Changing an antibody against a Thermosporothrix excisionase family protein

The surface this antibody covers spans helices and neighboring loops of an excisionase family DNA binding protein from Thermosporothrix, and it mixes acidic, basic and hydrophobic side chains. All structures and binding outcomes here come from computation, with nothing measured.

Target: MEPEKPEPMLTVEDLCDILRLNKKAVQKMLRQGTITAHKINNKEWRVSRAALQDYLDRTSNKPGSKQ

Starting antibody variable domains: VH: QVQLVQSGAEVKKPGSSVKVSCKASGYTFTSALYHWVRQAPGQGLEWMGWIYPRTLFPQYNEKFKGRVTITADKSTSTAYMELSSLRSEDTAVYYCARLKYDDVYWGQGTTVTVSS VL: DIQMTQSPSSLSASVGDRVTITCKASQNIFNDLAWYQQKPGKAPKSLISSASHLQSGVPSRFSGSGSGTDFTLTISSLQPEDFATYFCQQLFRMPYTFGQGTKVEIK

Predicted structure:
Amino acid sequence: MEPEKPEPMLTVEDLCDILRLNKKAVQKMLRQGTITAHKINNKEWRVSRAALQDYLDRTSNKPGSKQ
Amino acid sequence: QVQLVQSGAEVKKPGSSVKVSCKASGYTFTSALYHWVRQAPGQGLEWMGWIYPRTLFPQYNEKFKGRVTITADKSTSTAYMELSSLRSEDTAVYYCARLKYDDVYWGQGTTVTVSS
Amino acid sequence: DIQMTQSPSSLSASVGDRVTITCKASQNIFNDLAWYQQKPGKAPKSLISSASHLQSGVPSRFSGSGSGTDFTLTISSLQPEDFATYFCQQLFRMPYTFGQGTKVEIK
């Protein structure tokens, strides 16, 4: 029995929505390794649900930079 | 403009489950967080959890983890909260709220009464 | 959990009075605090976000201030429609806790 498709990884847009931060702030977090992430083809960030969950468990949603 | 319309009042027996719906209109459903908050009679407000519909990614207040399930249906722009193993202290008004950045819009509330 | 403590729990005031309500967080929440108004039998209504940002359609007599742990909601000239219960909520760290509420009553 094969499992359902893996849940999609989160994009920068998803993180902006979830964390209530602007794109610049989220991209900075990802560059600094604040949340474990993968950069696809040296262009786009992807974050697993587990990595985001680990971040949320250890920290808090900060107030968003204005978008 | 954003409107959140919740399902009607429910009367439930202890040990059963309730599922409350919250239909969103006026804005993109998938780009916001949908929170669930309850208020027991004469009491303050208690945060239960949220869901992010684009990826169906939920978060829960540990107090309710194991009894609460928060889901969403993108095709109907509807968020759901299901609370199981109901007890009399779960009698409350249950609210959904849409949080987009700093904008918060509340549903009208759904009264759930748990009585034997 | 971050505990939110409001003061006072209730107050009596006359139309035209300046009313202040305080909310204290048990730890630094920066400016990630919201204020809500709730009338009996009604859903909460958003007044202030990010400690000081007035929400659309909210009268300018409402204002919020503070950061860190100490926050204030001010009604500069109380109107008859302002008699309600007011709640603060921190949105910094889950679970997103509320203050116990402040009931503003007519004197």

Numbering is sequential along each chain. Antibody residues are marked heavy or light, and unmarked residues belong to the target. Each mutant is compared with the parent sequence, the best design so far.

What happens with threonine in place of heavy Arg54 and leucine in place of light Phe92? The arginine forms salt bridges with Glu13, Asp14 and Asp17, and the phenylalanine rests on Ser60.

Result: The mutant comes out behind in the prediction. Threonine only grazes Asp14, and leucine has no lasting contact. Losing a positive charge beside acidic residues is the likely cost.

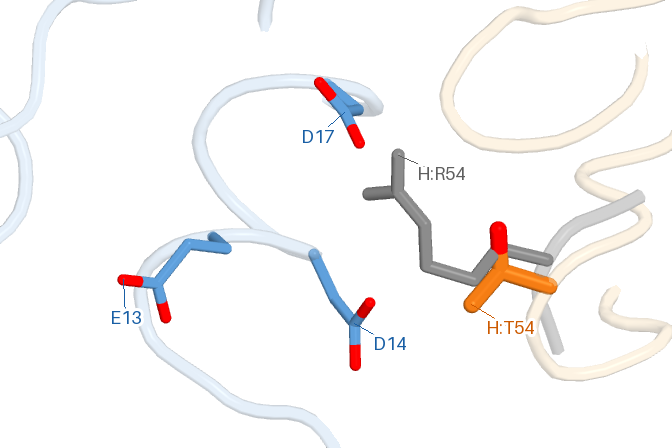
Threonine in place of heavy Arg54 near Glu13, Asp14 and Asp17, with the old side chain gray, the new one orange and target residues blue. Throughout, dashed lines are the polar contacts of just the one model drawn; the text counts only contacts that most of the models share.

How about tryptophan in place of heavy Phe57, which lies against Arg49, Leu52 and Leu56, and glycine in place of light Leu91, whose backbone hydrogen-bonds to Arg20?

Result: The modelled interface deteriorates. Tryptophan also reaches Ile18 and Gln53, but the backbone bonds from heavy Leu56 to Arg49 and light position 91 to Arg20 disappear, perhaps outweighing the extra packing.

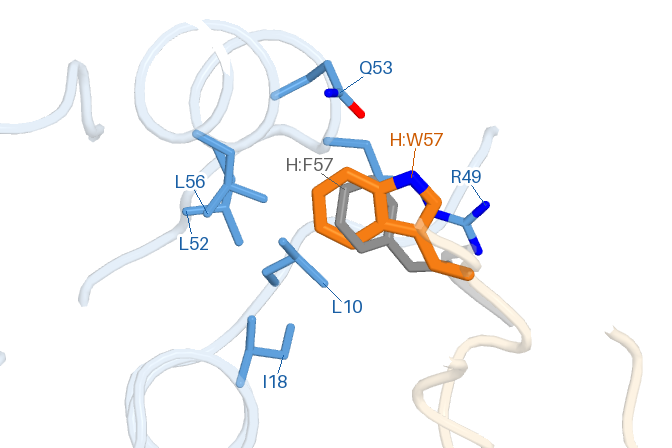
Tryptophan in place of heavy Phe57, with Ile18, Arg49, Leu52 and Leu56.

What follows from arginine in place of heavy Tyr52 and tyrosine in place of light Met94? The original tyrosine hydrogen-bonds to Asp14 and Asp17 and leans on Ile18, while the methionine contacts Leu56.

Result: The pair is predicted to diminish binding greatly. The antibody cannot be placed reliably, so contacts offer no explanation.

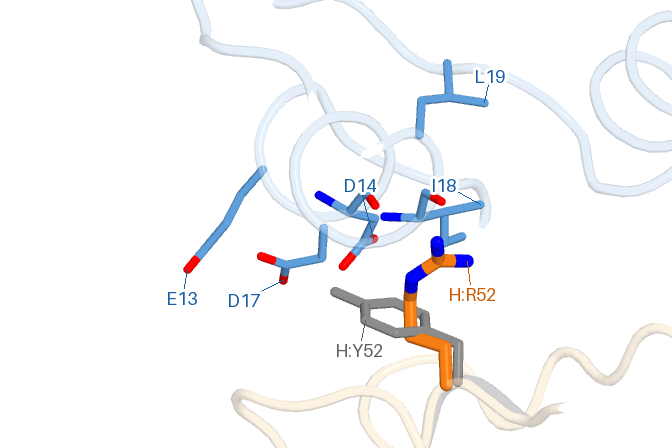
Arginine in place of heavy Tyr52, laid onto the parent's pose near Asp14, Asp17 and Ile18.

Consider asparagine in place of heavy Leu99 and aspartate in place of heavy Tyr101. Both old residues lie against Arg20, and the tyrosine also meets Lys66 and Gln67. How does this mutant fare?

Result: It falls far behind in the prediction. The antibody shifts, and both new residues merely brush Arg20. Shorter polar side chains may support this arginine poorly.

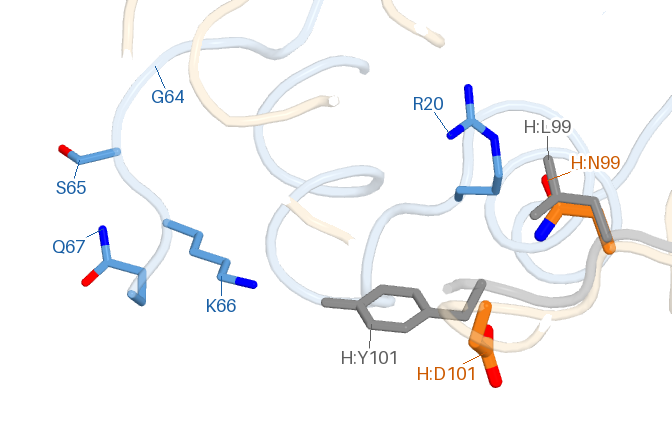
Asparagine in place of heavy Leu99 and aspartate in place of heavy Tyr101, near Arg20, Lys66 and Gln67.

Heavy Gln59 hydrogen-bonds to Gln53 and touches Leu56, while light Asp32 forms a salt bridge with Arg20. What if lysine stands in place of the glutamine and asparagine in place of the aspartate?

Result: The modelled interface deteriorates sharply, leaving no trustworthy arrangement. Asparagine lacks the charge for a salt bridge, though either change could be responsible.

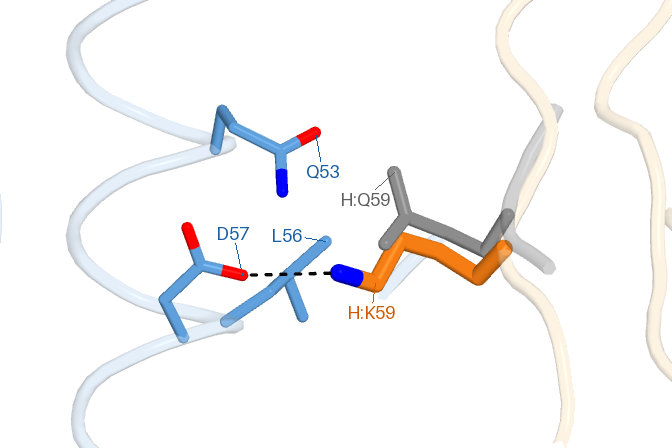
Lysine in place of heavy Gln59, with Gln53, Leu56 and Asp57.

What about valine in place of light Phe30, which grazes Pro63, and leucine in place of light Met94, which rests on Leu56?

Result: This mutant comes out ahead in the prediction and becomes the parent sequence. Valine makes no persistent contact, and leucine only skims Leu56, Ser60 and Asn61, so the contacts leave the gain unexplained.

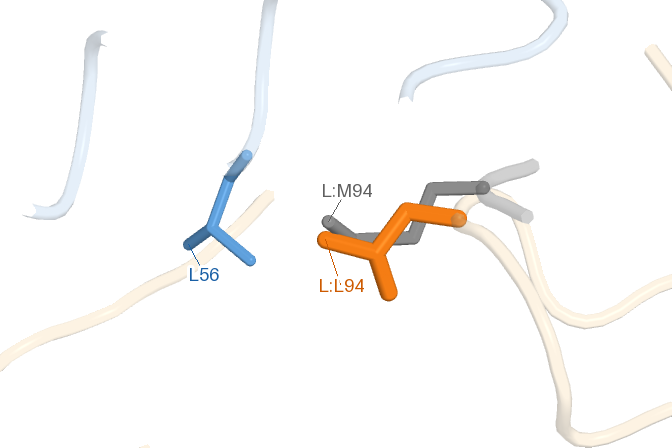
Leucine in place of light Met94, beside Leu56.

Heavy Leu33 sits against Ile18, and the backbone of light Leu91 bonds to Arg20. What comes of arginine in place of the first and phenylalanine in place of the second?

Result: Predicted binding diminishes greatly, and the antibody's position becomes uncertain. Charge beside hydrophobic Ile18 or bulk beside Arg20 might be the cause.

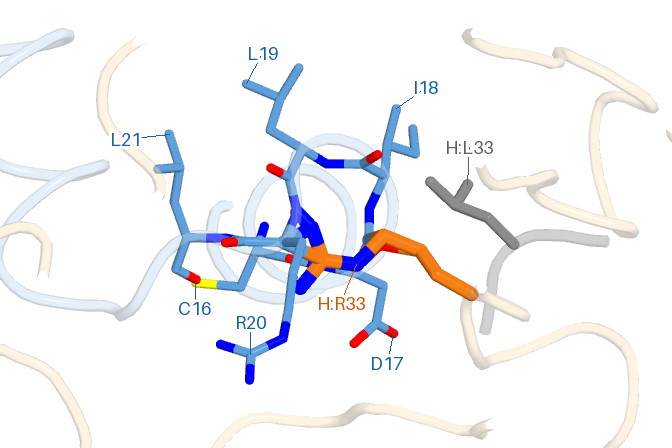
Arginine in place of heavy Leu33, near Asp17, Ile18 and Arg20.

How does the interface respond to glutamine in place of heavy Tyr52, the partner of Asp14, Asp17 and Ile18, and leucine in place of heavy Asp102, currently without a stable contact?

Result: The mutant lands far behind in the prediction. Glutamine keeps only the hydrogen bond to Asp14, leucine brushes Arg20, and heavy Arg54 leaves Glu13 and Asp17. Tyrosine's combination of ring and hydroxyl may be hard to replace.

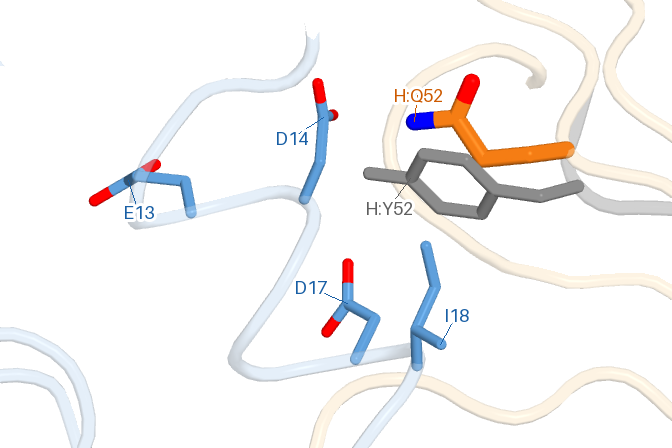
Glutamine in place of heavy Tyr52, with Asp14, Asp17 and Ile18.

Take valine in place of heavy Thr55 and lysine in place of heavy Tyr101. The threonine touches Leu10 and bonds to Arg49 through its backbone, and the tyrosine now contacts Arg20 and Leu21. Which way does this go?

Result: The modelled interface improves, and both changes join the parent sequence. Valine keeps threonine's contacts and adds Pro8, plausibly because a methyl suits this hydrophobic spot better than a hydroxyl. Lysine hardly meets Arg20. Heavy Arg54 trades Glu13 and Asp17 for the Met9 backbone, but a similar shift occurs in the previous mutant, so it cannot alone explain the gain.

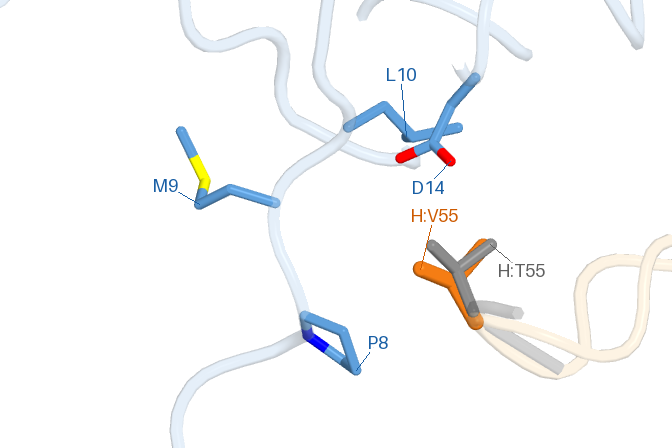
Valine in place of heavy Thr55, near Pro8, Met9 and Leu10.

What is the effect of histidine in place of heavy Leu33, against Ile18, and tyrosine in place of light Val30, which has no regular partner?

Result: These changes are predicted to diminish binding severely. Tyrosine finds no partner either. Histidine reaches Asp17, Ile18 and Arg20, but heavy Lys100 loses its salt bridge with Asp17, suggesting that the polar ring disturbs its neighbors.

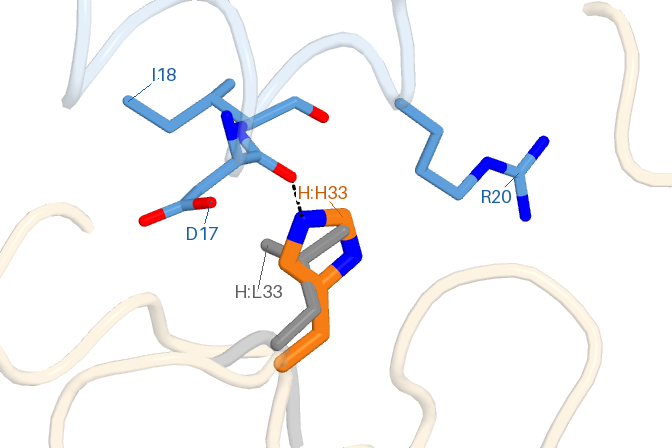
Histidine in place of heavy Leu33, with Asp17, Ile18 and Arg20.

Heavy Arg54 now holds Asp14 and the Met9 backbone, and heavy Phe57 covers Arg49, Leu52, Gln53 and Leu56. What happens with tyrosine in place of the arginine and tryptophan in place of the phenylalanine?

Result: The modelled interface deteriorates greatly. Tyrosine scarcely reaches Asp14. Tryptophan adds Ile18, but the backbone bonds from heavy Leu56 to Arg49 and light Leu91 to Arg20 vanish again. Lost charge and excess bulk may both contribute.

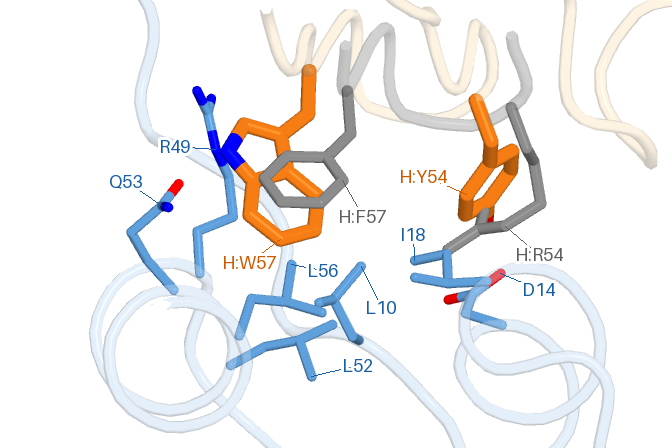
Tyrosine in place of heavy Arg54 and tryptophan in place of heavy Phe57, near Asp14, Ile18, Arg49 and Leu56.

What about leucine in place of that same heavy Phe57, with threonine in place of heavy Ser31, which grazes Asp17?

Result: The prediction is about level, and the parent sequence stays. Threonine also grazes Asp17, while leucine retains only Leu52, hinting that the ring is dispensable.

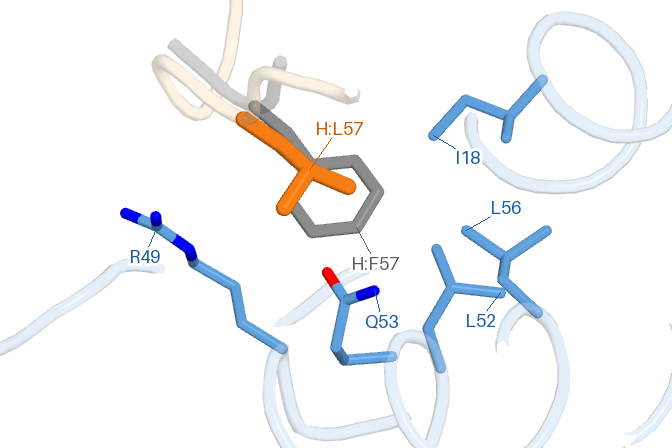
Leucine in place of heavy Phe57, with Arg49, Leu52, Gln53 and Leu56.

And isoleucine in place of heavy Phe57, again with threonine in place of heavy Ser31?

Result: Predicted binding is essentially unchanged. Isoleucine likewise rests on Leu52, so hydrophobic contact there seems sufficient.

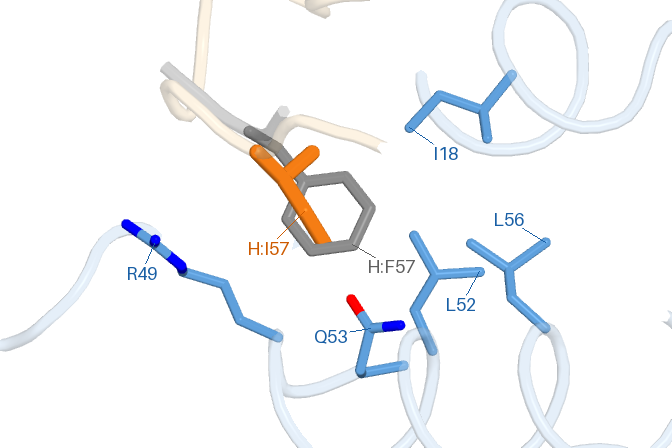
Isoleucine in place of heavy Phe57, with Arg49, Leu52, Gln53 and Leu56.

How does the antibody fare with asparagine in place of heavy Leu33, beside Ile18, and valine in place of heavy Gln59, which contacts Gln53 and Leu56?

Result: It comes out far behind in the prediction. Asparagine bonds to the Ile18 backbone but gives up the packing, and valine cannot hydrogen-bond to Gln53 with its side chain. Either loss could matter.

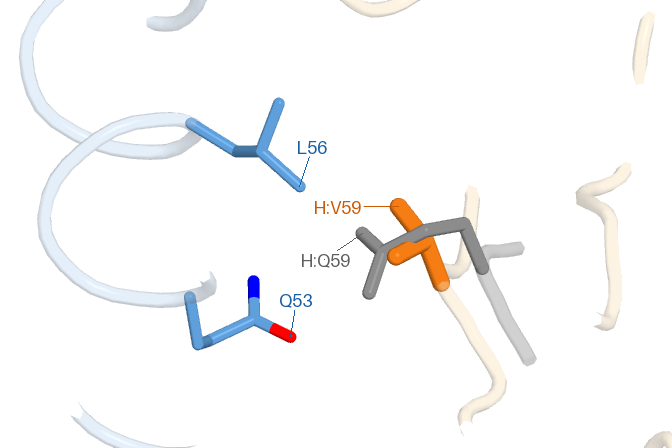
Valine in place of heavy Gln59, near Gln53 and Leu56.

What follows from lysine in place of heavy Pro58, which skims Gln53, and leucine in place of light Phe92, now without a consistent contact?

Result: The modelled interface holds about even, and neither change is kept. Lysine also skims Gln53 and leucine stays free, probably leaving little to gain or lose.

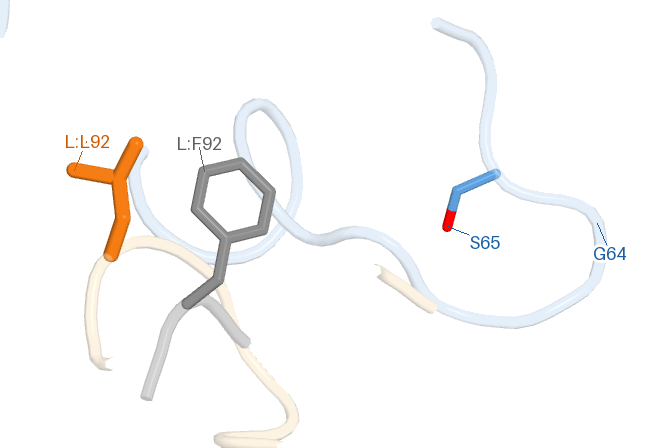
Leucine in place of light Phe92, near Gly64 and Ser65.

The backbone of heavy Leu56 bonds to Arg49, and light Leu94 brushes Ser60 and Asn61. What happens with aspartate in place of the former and methionine in place of the latter?

Result: The pair is predicted to boost binding and enters the parent sequence. Methionine regains contact with the target's Leu56, although light Leu91 loses its bond to Arg20. Aspartate keeps the backbone bond, and its charge may complement Arg49, though no salt bridge appears.

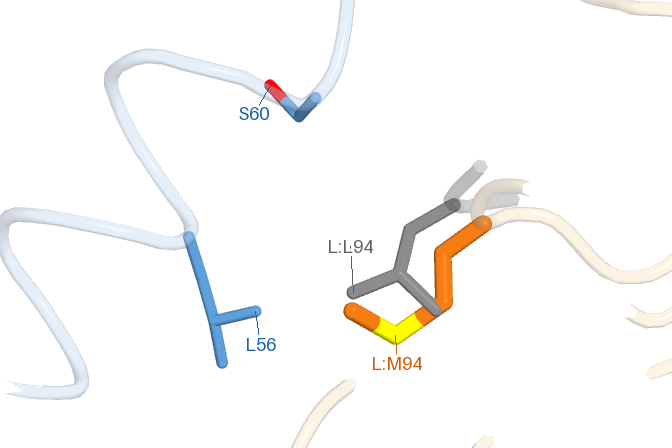
Methionine in place of light Leu94, with Leu56 and Ser60.

What about arginine in place of heavy Leu33, against Ile18, and methionine in place of heavy Val55, which contacts Pro8, Leu10 and Arg49?

Result: The mutant trails in the prediction. Methionine adds Met9, but heavy Arg54 loses its bond there. The new arginine contacts Ile18 and approaches Arg20, where like charges probably repel.

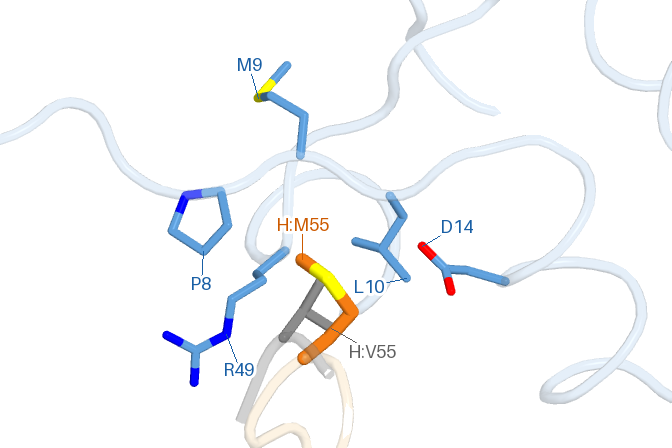
Methionine in place of heavy Val55, near Pro8, Met9, Leu10 and Arg49.

The best design carries heavy Val55, Asp56 and Lys101 and light Val30, with light Met94 restored. Its interface is confidently modelled, and it comes out far ahead of the start in the prediction.

Final sequence: VH: QVQLVQSGAEVKKPGSSVKVSCKASGYTFTSALYHWVRQAPGQGLEWMGWIYPRVDFPQYNEKFKGRVTITADKSTSTAYMELSSLRSEDTAVYYCARLKKDDVYWGQGTTVTVSS VL: DIQMTQSPSSLSASVGDRVTITCKASQNIVNDLAWYQQKPGKAPKSLISSASHLQSGVPSRFSGSGSGTDFTLTISSLQPEDFATYFCQQLFRMPYTFGQGTKVEIK

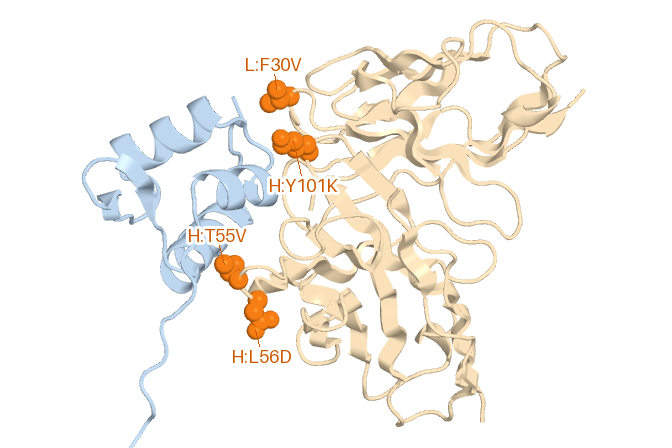
The final complex, with the target pale blue, the antibody pale orange and side chains differing from the start as orange spheres.

What does this target want? Since changes come in pairs, individual preferences remain inferences. The predictions favor hydrophobic cover for Ile18 from heavy Leu33 and Trp50, with heavy Tyr52 both packing and hydrogen-bonding at Asp14 and Asp17. They favor opposite charges: heavy Arg54 at Asp14, heavy Lys100 at Asp17 and light Asp32 at Arg20. Heavy Val55 suits Pro8 and Leu10, heavy Asp56 keeps a backbone bond to Arg49, heavy Gln59 pairs with Gln53, and light Met94 covers the target's Leu56. Heavy position 57 accepts phenylalanine, leucine or isoleucine against Leu52.

The predictions argue against polar or charged residues at heavy 33, tryptophan at heavy 57, replacing heavy Tyr52 or Gln59, and removing the charge of heavy Arg54 or light Asp32.